# Mutating a minibinder against SecB

The target is the protein-export chaperone SecB from Staphylococcus.

Target sequence: MASIREDVQFSNPTISESSFKINENFDSENFEGFGDIKLNLKKYYYEENNEIDNNNNNNGSALLSLEIIIGDIDWKYPFMFKVEIESFFEWENFKGTDIDKFLEINGAAILYSYSRAHISHITNTSKYPSFDLPFYNFTDNDYQ

Starting binder: SNPPRVEEINIYIRIYLKWDEEKGKYYYEIYVTREDSKVVKPWLFIVDDKGNIVLKKLLADRPQ

This is the structural model for those sequences.
């Protein structure tokens, strides 16, 4: 049986934004020892020739954009890092049952993995310890 | 022309760095919340100083 991935292609992920700033107002004496990460996934679905695909979701395309924000604009973390990474996904004769969930889980995981090395590299060049994205399983189905 | 249809998902992750007095080591307490589902339940992960997940727990009593 062919893999679902054989019917879904994606472009090489590209960073559309990367912004890193040391928090010059960081209060190390009152730091509570936590970090915040905010992830925003946007899926932009394109209707290429609606006459062909009126009721057929087996073919399509979407731009996936993952925004990762580390730190807080309220000064509570030693730095603030924003990354936006995107990739264009196309599927033809999709064999799975739910392309939306496939993009949400597998698509997001791809973008997250590509961003990890970038974030680790940039934070490692600062005077603070490097930051590595935690493991996050977009495809975790361990519970109902 | 038609603008694209957009769907959006937000995931919030809070990471606490904690000290284990009995083992003399740091570990991470990680809370994950997702805001796009009718049923959204937070997860707790405990990660050791080597990056291994040693506990994964679905929190049952998420506030509304």
């Amino acid at each position: 049986m062919a893999s679902i991935r054989e019917d879904v292609q994606f472009s090489n992920p590209t960073i559309s934004e990367s912004s890193f700033k040391i928090n010059e107002n960081f209060d190390s004496e009152n730091f509570e020892g936590f970090g915040d990460i905010k992830l925003n996934l946007k899926k932009y679905y394109y209707e290429e020739n609606n006459e062909i695909d009126n009721n057929n979701n087996n073919n399509g395309s979407a731009l996936l954009s993952l925004e990762i924000i580390i730190g807080d604009i309220d000064w509570k973390y030693p730095f603030m890092f924003k990354v936006e990474i995107e990739s264009f996904f196309e599927w033809e004769n999709f064999k799975g049952t739910d392309i939306d969930k496939f993009l949400e889980i597998n698509g997001a995981a791809i973008l997250y993995s590509y961003s990890r090395a970038h974030i680790s590299h940039i934070t490692n060049t600062s005077k603070y310890p490097s930051f590595d994205l935690p493991f996050y399983n977009f495809t975790d189905n361990d519970y109902q | 022309s038609n603008p694209p249809r957009v769907e959006e998902i937000n995931i919030y992750i809070r990471i606490y760095l904690k000290w284990d007095e009995e083992k003399g080591k740091y570990y991470y307490e990680i809370y994950v919340t997702r805001e796009d589902s009718k049923v959204v339940k937070p997860w707790l992960f405990i990660v050791d100083d080597k990056g291994n997940i040693v506990l994964k727990k679905l929190l049952a009593d998420r506030p509304q």

Every structure and outcome here is a computed prediction, not a laboratory measurement.

## Round 1: Asn10→Gln/Ile13→Trp/Arg14→Leu

Q: What does Asn10→Gln/Ile13→Trp/Arg14→Leu do in the binder's first strand?

A: It is predicted to weaken binding greatly, so the starting design remains the baseline. There, Asn10 hydrogen-bonds to SecB's Asn40, Ile13 pairs backbones with its Ile37, and Arg14 touches its Phe34 and forms a salt bridge with its Asp36. The mutant cannot be placed reliably on the target. Lost charge or added bulk could be responsible.

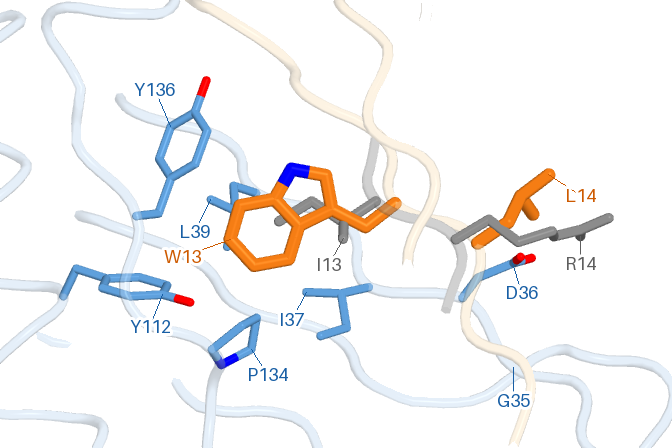
Ile13→Trp/Arg14→Leu, with old side chains in gray, new ones in orange, and SecB residues, including Asp36, Ile37 and Tyr136, in blue. The close-ups each come from a single predicted structure, whose polar contacts are dashed; a bond that most other predictions lack is treated as absent in the text.

## Round 2: Ile9→Pro/Tyr16→Phe

Q: How does Ile9→Pro/Tyr16→Phe fare in the same strand?

A: The pair is expected to hurt badly and is dropped. Originally, Ile9 pairs backbones with SecB's Leu41, and Tyr16 rests against its Phe34; the mutant yields no trustworthy complex. Proline is the likelier cause, since it lacks the backbone NH used in strand pairing, but it is not tested alone.

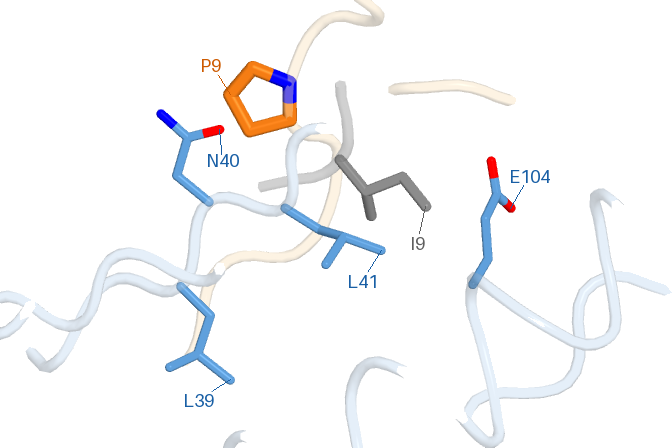
Ile9→Pro beside SecB's Leu39, Leu41 and Glu104.

## Round 3: Tyr12→Arg

Q: What happens when Tyr12→Arg adds a positive charge to the first strand?

A: The mutation is predicted to strengthen binding and joins the baseline. Like tyrosine, arginine lies against SecB's Lys38, but it also forms a salt bridge with the target's Asp36. That gain may outweigh repulsion from Lys38, though other contacts shift too: binder Phe45 now meets SecB's Asp140, while binder Arg14 releases the target's Phe34 and Asp36.

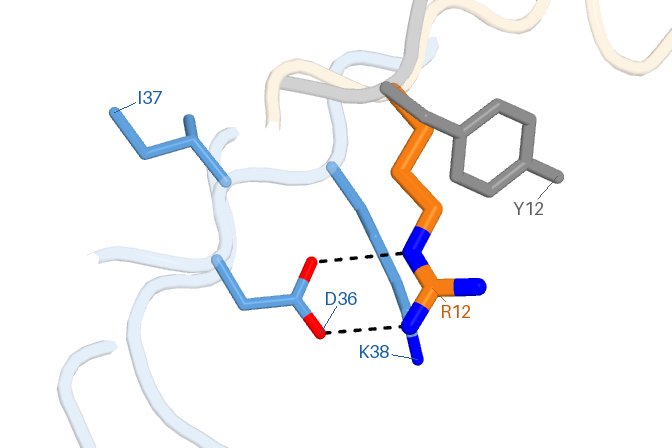
Tyr12→Arg with SecB's Asp36, Ile37 and Lys38.

## Round 4: Val6→Glu

Q: What is the effect of Val6→Glu, early in that strand?

A: It is expected to hurt, so valine stays. Either side chain touches SecB's Tyr44, but a nonpolar, strand-favoring valine probably suits the ring better than a charged glutamate. Binder Phe45 also loses touch with the target's Asp140.

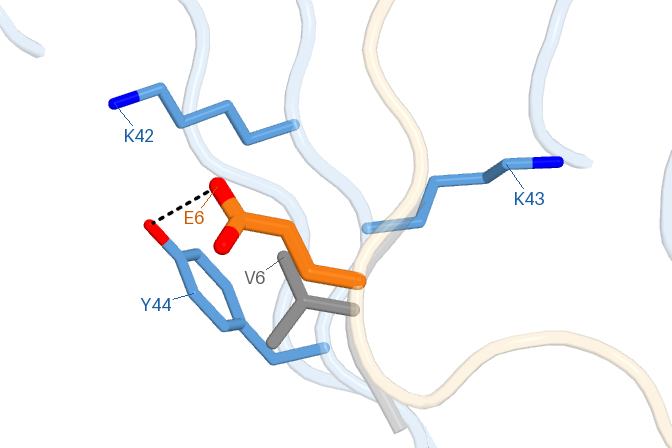
Val6→Glu alongside SecB's Lys42, Lys43 and Tyr44.

## Round 5: Ile9→Asp/Asn10→Thr

Q: What comes of changing first-strand neighbors with Ile9→Asp/Asn10→Thr?

A: Binding is predicted to weaken sharply, and the baseline stands. Ile9 normally nestles against SecB's Leu41 and Glu104, with Asn10 hydrogen-bonded to the target's Asn40. No dependable bound structure emerges for the mutant. Aspartate plausibly sits poorly between a leucine and another acid, although threonine may contribute.

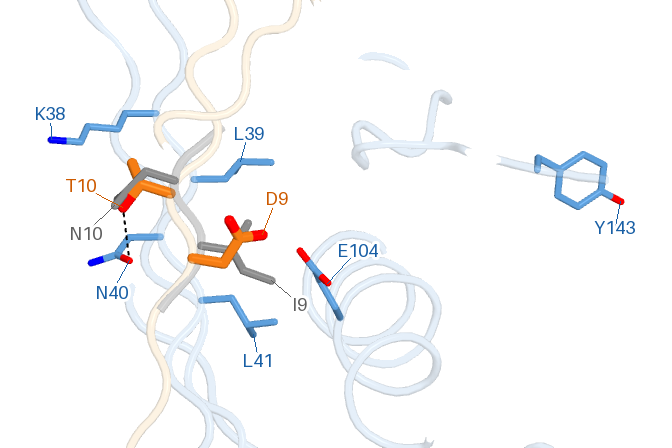
Ile9→Asp/Asn10→Thr with SecB's Asn40, Leu41 and Glu104.

## Round 6: Asn2→Gln/Val39→Ser/Pro42→Lys

Q: How about Asn2→Gln/Val39→Ser/Pro42→Lys, in the binder's opening loop and third strand?

A: This set is expected to help and is carried forward. Asn2's contact with SecB's Glu47 disappears, and none of the new residues touches the target consistently, so their own contacts do not explain the result. The effect may be indirect: among other shifts, binder Ile11 and Trp43 gain contact with SecB's Tyr136 and Asn141, respectively.

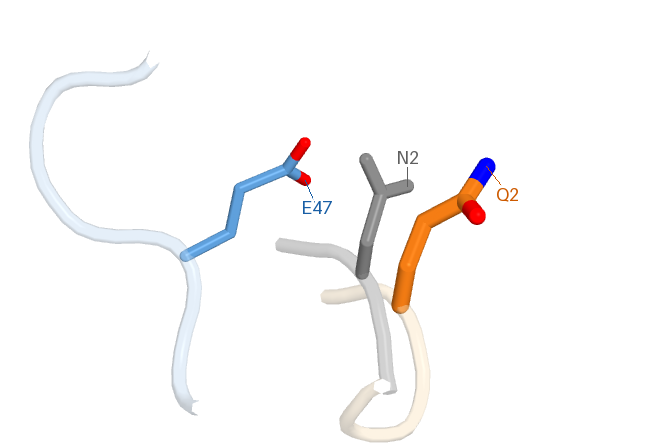
Asn2→Gln near SecB's Glu47.

## Round 7: Leu17→Tyr/Lys41→His/Asp61→Asn

Q: What does Leu17→Tyr/Lys41→His/Asp61→Asn do across the first, third and fourth strands?

A: Predicted binding is about the same, and the baseline is kept. Lys41 only grazes SecB's Asp142, and histidine makes no lasting contact. Binder positions 17 and 61 have no steady partner on the target before or after, which probably explains the indifference.

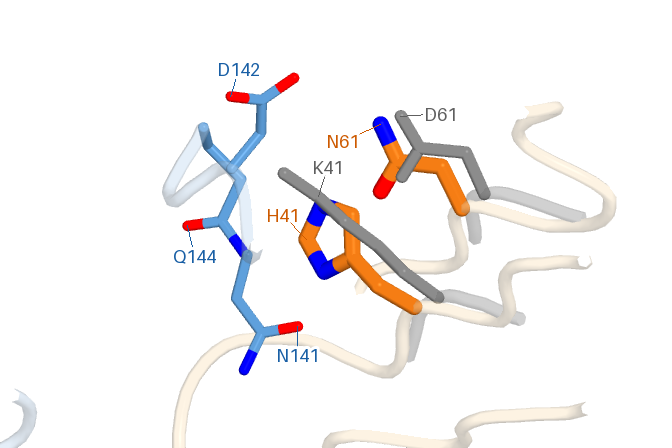
Lys41→His/Asp61→Asn with SecB's Asn141, Asp142 and Gln144.

## Round 8: Ile9→Trp/Arg34→Pro

Q: Where does Ile9→Trp/Arg34→Pro, in the first and second strands, take the design?

A: It is predicted to weaken binding substantially and is discarded. Trp9 keeps isoleucine's partners and also reaches SecB's Leu39 and Phe138. However, binder Ile11 loses its contact with Phe138, and Pro34 gives up arginine's salt bridge to the target's Glu104. Proline may also distort its strand, so the effect of tryptophan alone is unknown.

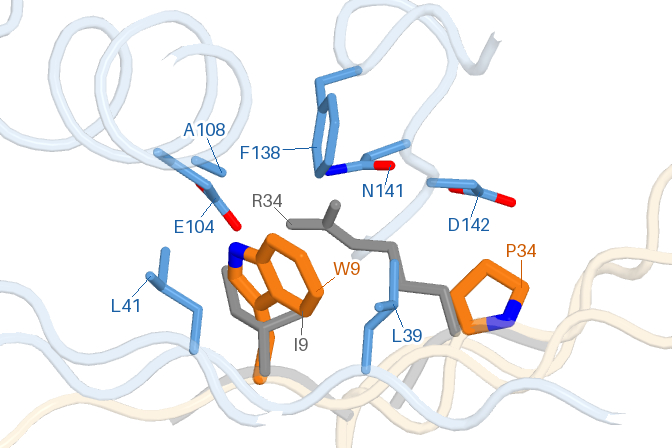
Ile9→Trp/Arg34→Pro among SecB's Leu39, Leu41, Glu104 and Phe138.

## Round 9: Tyr28→Phe

Q: What follows when Tyr28→Phe removes a hydroxyl from the second strand?

A: Little change in binding is expected, and tyrosine is retained. Phenylalanine settles against SecB's Phe34, whereas tyrosine has no stable contact with the target. The added ring contact apparently counts for little.

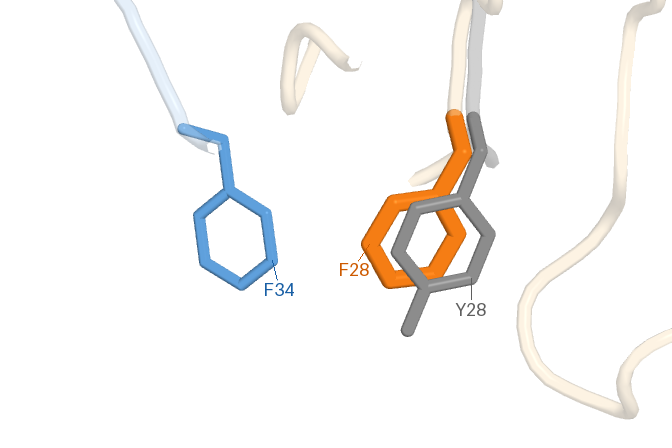
Tyr28→Phe next to SecB's Phe34.

## Round 10: Lys56→Asp

Q: How does the charge reversal Lys56→Asp play out in the fourth strand?

A: It leaves predicted binding essentially unchanged and is not adopted. Lysine leans on SecB's Tyr143, while aspartate finds no steady partner, suggesting that this contact is dispensable.

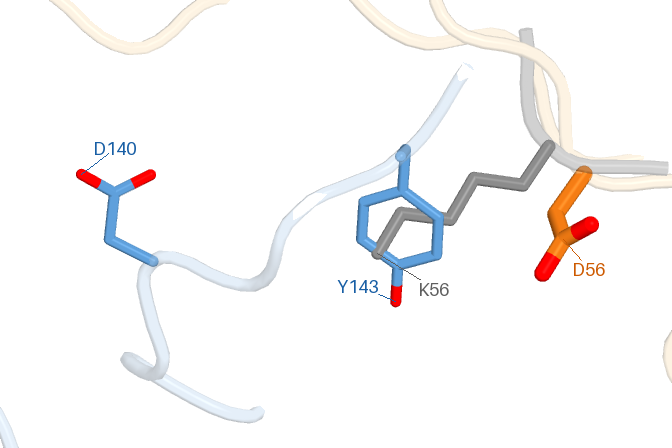
Lys56→Asp with SecB's Asp140 and Tyr143.

## Round 11: Ile11→Asp/Ile13→Val/Lys57→Pro

Q: What about Ile11→Asp/Ile13→Val/Lys57→Pro, in the first and fourth strands?

A: The combination is expected to hurt severely and is set aside. In the baseline, Ile11 sits among SecB's Leu39, Tyr136 and Phe138, Ile13 also touches Tyr136, and Lys57 has no steady target contact. The mutant has no convincing binding mode. Burying aspartate in that hydrophobic patch would be costly, though valine or a strand-breaking proline could share the blame.

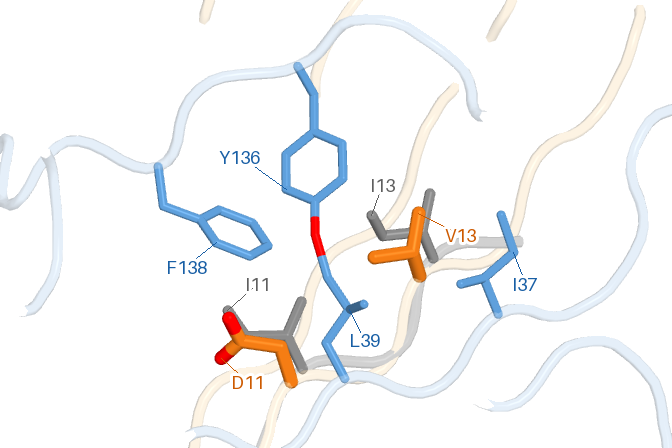
Ile11→Asp/Ile13→Val with SecB's Ile37, Leu39, Tyr136 and Phe138.

## Round 12: Ile13→Glu/Lys56→Pro

Q: How does the design respond to Ile13→Glu/Lys56→Pro, in those same strands?

A: The pair is predicted to weaken binding, so the baseline holds. Glu13 preserves the contacts with SecB's Ile37 and Tyr136, and Pro56 still touches its Tyr143. Elsewhere, binder Arg12 loses its salt bridge to the target's Asp36, and the binder's own Asp36 approaches SecB's Asp140. Less favorable electrostatics may therefore be the cause.

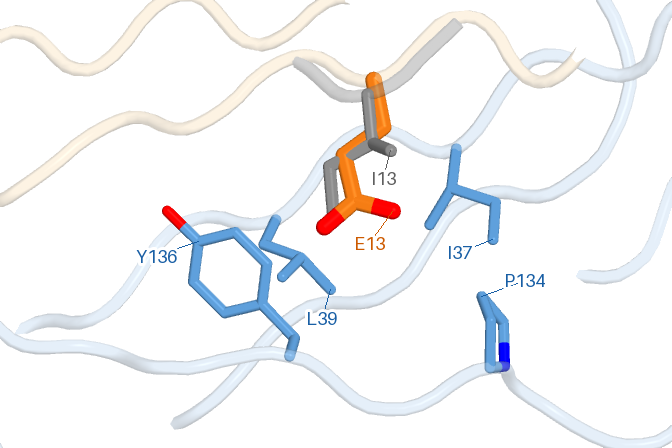
Ile13→Glu beside SecB's Ile37, Pro134 and Tyr136.

## Round 13: Ile9→Leu/Ile15→Val/Leu58→Val

Q: What do the nonpolar swaps Ile9→Leu/Ile15→Val/Leu58→Val produce?

A: They are expected to make little difference and are not kept. Leu9 and Val15 maintain backbone pairing with SecB's Leu41 and Gly35, though packing against its Leu41 and Pro134 fades. Binder position 58, in the fourth strand, has no regular target contact either way. Similar side chains seem tolerable here while the pairing survives.

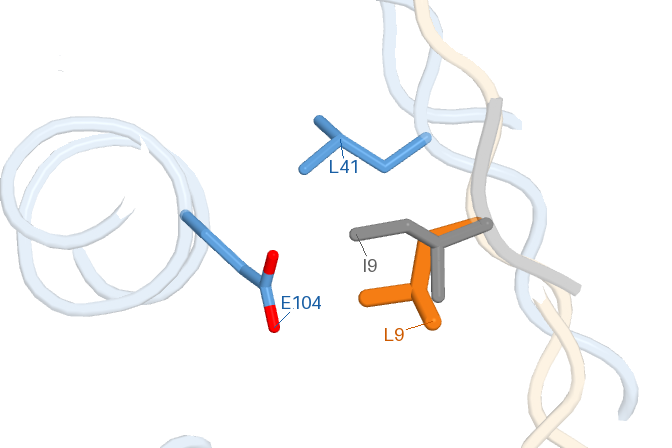
Ile9→Leu with SecB's Leu41 and Glu104.

## Round 14: Pro4→Glu/Arg12→His

Q: What results from Pro4→Glu/Arg12→His in the first strand?

A: The pair is predicted to strengthen binding and becomes part of the baseline. Pro4 rests on SecB's Tyr44 and Tyr46 but has no backbone NH. Glu4 pairs backbones with the target's Tyr45 and hydrogen-bonds to the backbone of its Glu47 and Glu48, despite the latter's like charge. Binder Pro3 now covers both tyrosines, and binder Arg5 gains a salt bridge to Glu48.

His12 trades arginine's salt bridge with SecB's Asp36 for a hydrogen bond, and still touches the target's Lys38 without the charge conflict. Extended pairing, reduced repulsion or both could account for the gain.

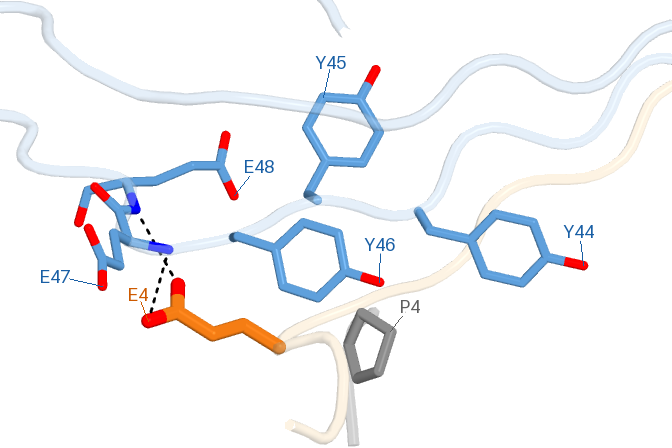
Pro4→Glu along SecB's Tyr44, Tyr45, Tyr46, Glu47 and Glu48.

## Round 15: Arg5→Tyr/Ile13→Leu

Q: How does Arg5→Tyr/Ile13→Leu, also in the first strand, compare?

A: It is expected to hurt, and neither mutation is retained. Tyr5 still pairs with SecB's Tyr45 but forfeits salt bridges to its Glu48 and Asp100, and binder Glu4 loses its hydrogen bonds to the target's Glu47 and Glu48. Leu13 keeps isoleucine's contacts and adds packing against SecB's Ile37, making position 5 the likelier cause.

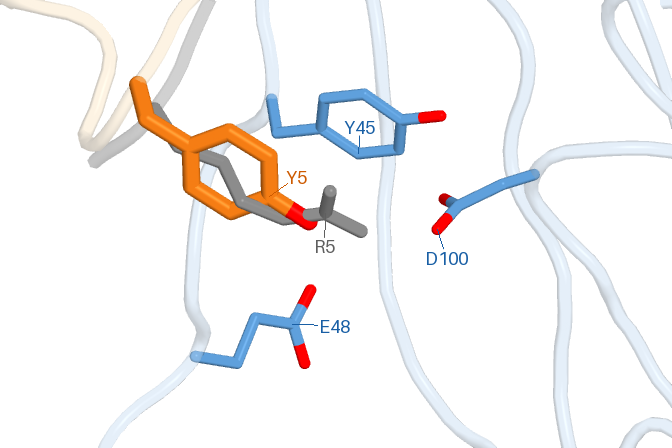
Arg5→Tyr with SecB's Tyr45, Glu48 and Asp100.

## Round 16: Ile9→Lys/Ile13→Phe

Q: What happens with Ile9→Lys/Ile13→Phe in that strand?

A: Binding is predicted to weaken markedly, leaving the baseline in place. Backbone pairing persists, Lys9 gains a salt bridge to SecB's Glu104, and Phe13 adds packing against its Ile37 and Leu39. Yet Lys9 also sits near the target's Lys101, and binder Trp43 loses touch with SecB's Asp140. Repulsion or crowding may contribute, but the contacts do not fully explain so large a drop.

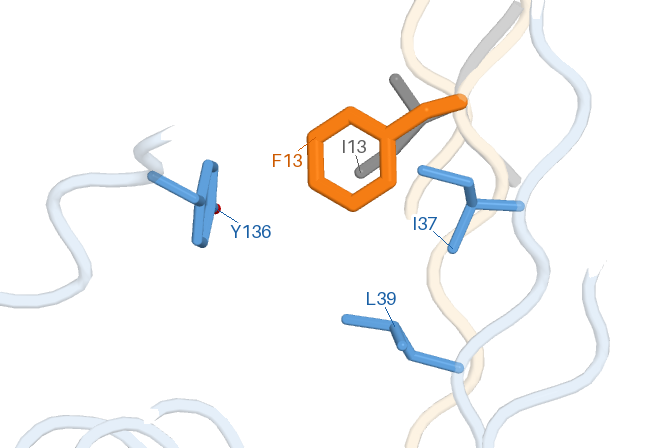
Ile13→Phe beside SecB's Ile37, Leu39 and Tyr136.

## The resulting design

The best design comes from round 14 and is predicted to bind far better than the start. Its net changes are Asn2→Gln/Pro4→Glu/Tyr12→His/Val39→Ser/Pro42→Lys.

Final binder: SQPERVEEINIHIRIYLKWDEEKGKYYYEIYVTREDSKSVKKWLFIVDDKGNIVLKKLLADRPQ

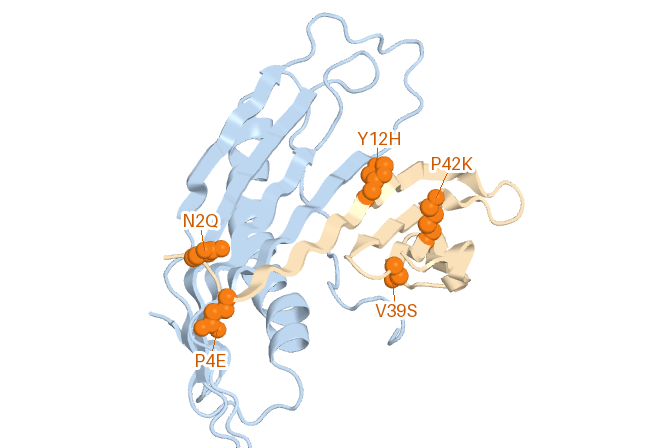
The final complex, with SecB in pale blue, the binder in pale orange, and side chains that differ from the start as orange spheres.

## What SecB wants from a binder

The predictions favor a binder strand, positions 4 to 15, whose backbone pairs with SecB from Gly35 to Tyr45. Along it, they favor medium-sized nonpolar side chains: Val6 against the target's Tyr44, Ile9 or leucine by its Leu41 and Glu104, and Ile11 and Ile13 at its patch of Leu39, Tyr136 and Phe138. Binder positions 9, 11 and 13 change only alongside other mutations, so their individual preferences are inferred.

Near SecB's acids, the favored side chains are positive or hydrogen-bonding: Arg5 for the target's Glu48 and Asp100, histidine or arginine at 12 for its Asp36, and Arg34 for its Glu104. Binder position 4 appears to suit a residue that can extend backbone pairing, as glutamate does.

The predictions argue against proline within the paired strand, acids at binder positions 6, 9, 11 and 13, and bulky rings at 9 or 13. Extra contacts alone do not ensure better predicted binding, so the safer course is to preserve the pairing and match each side chain to its surroundings.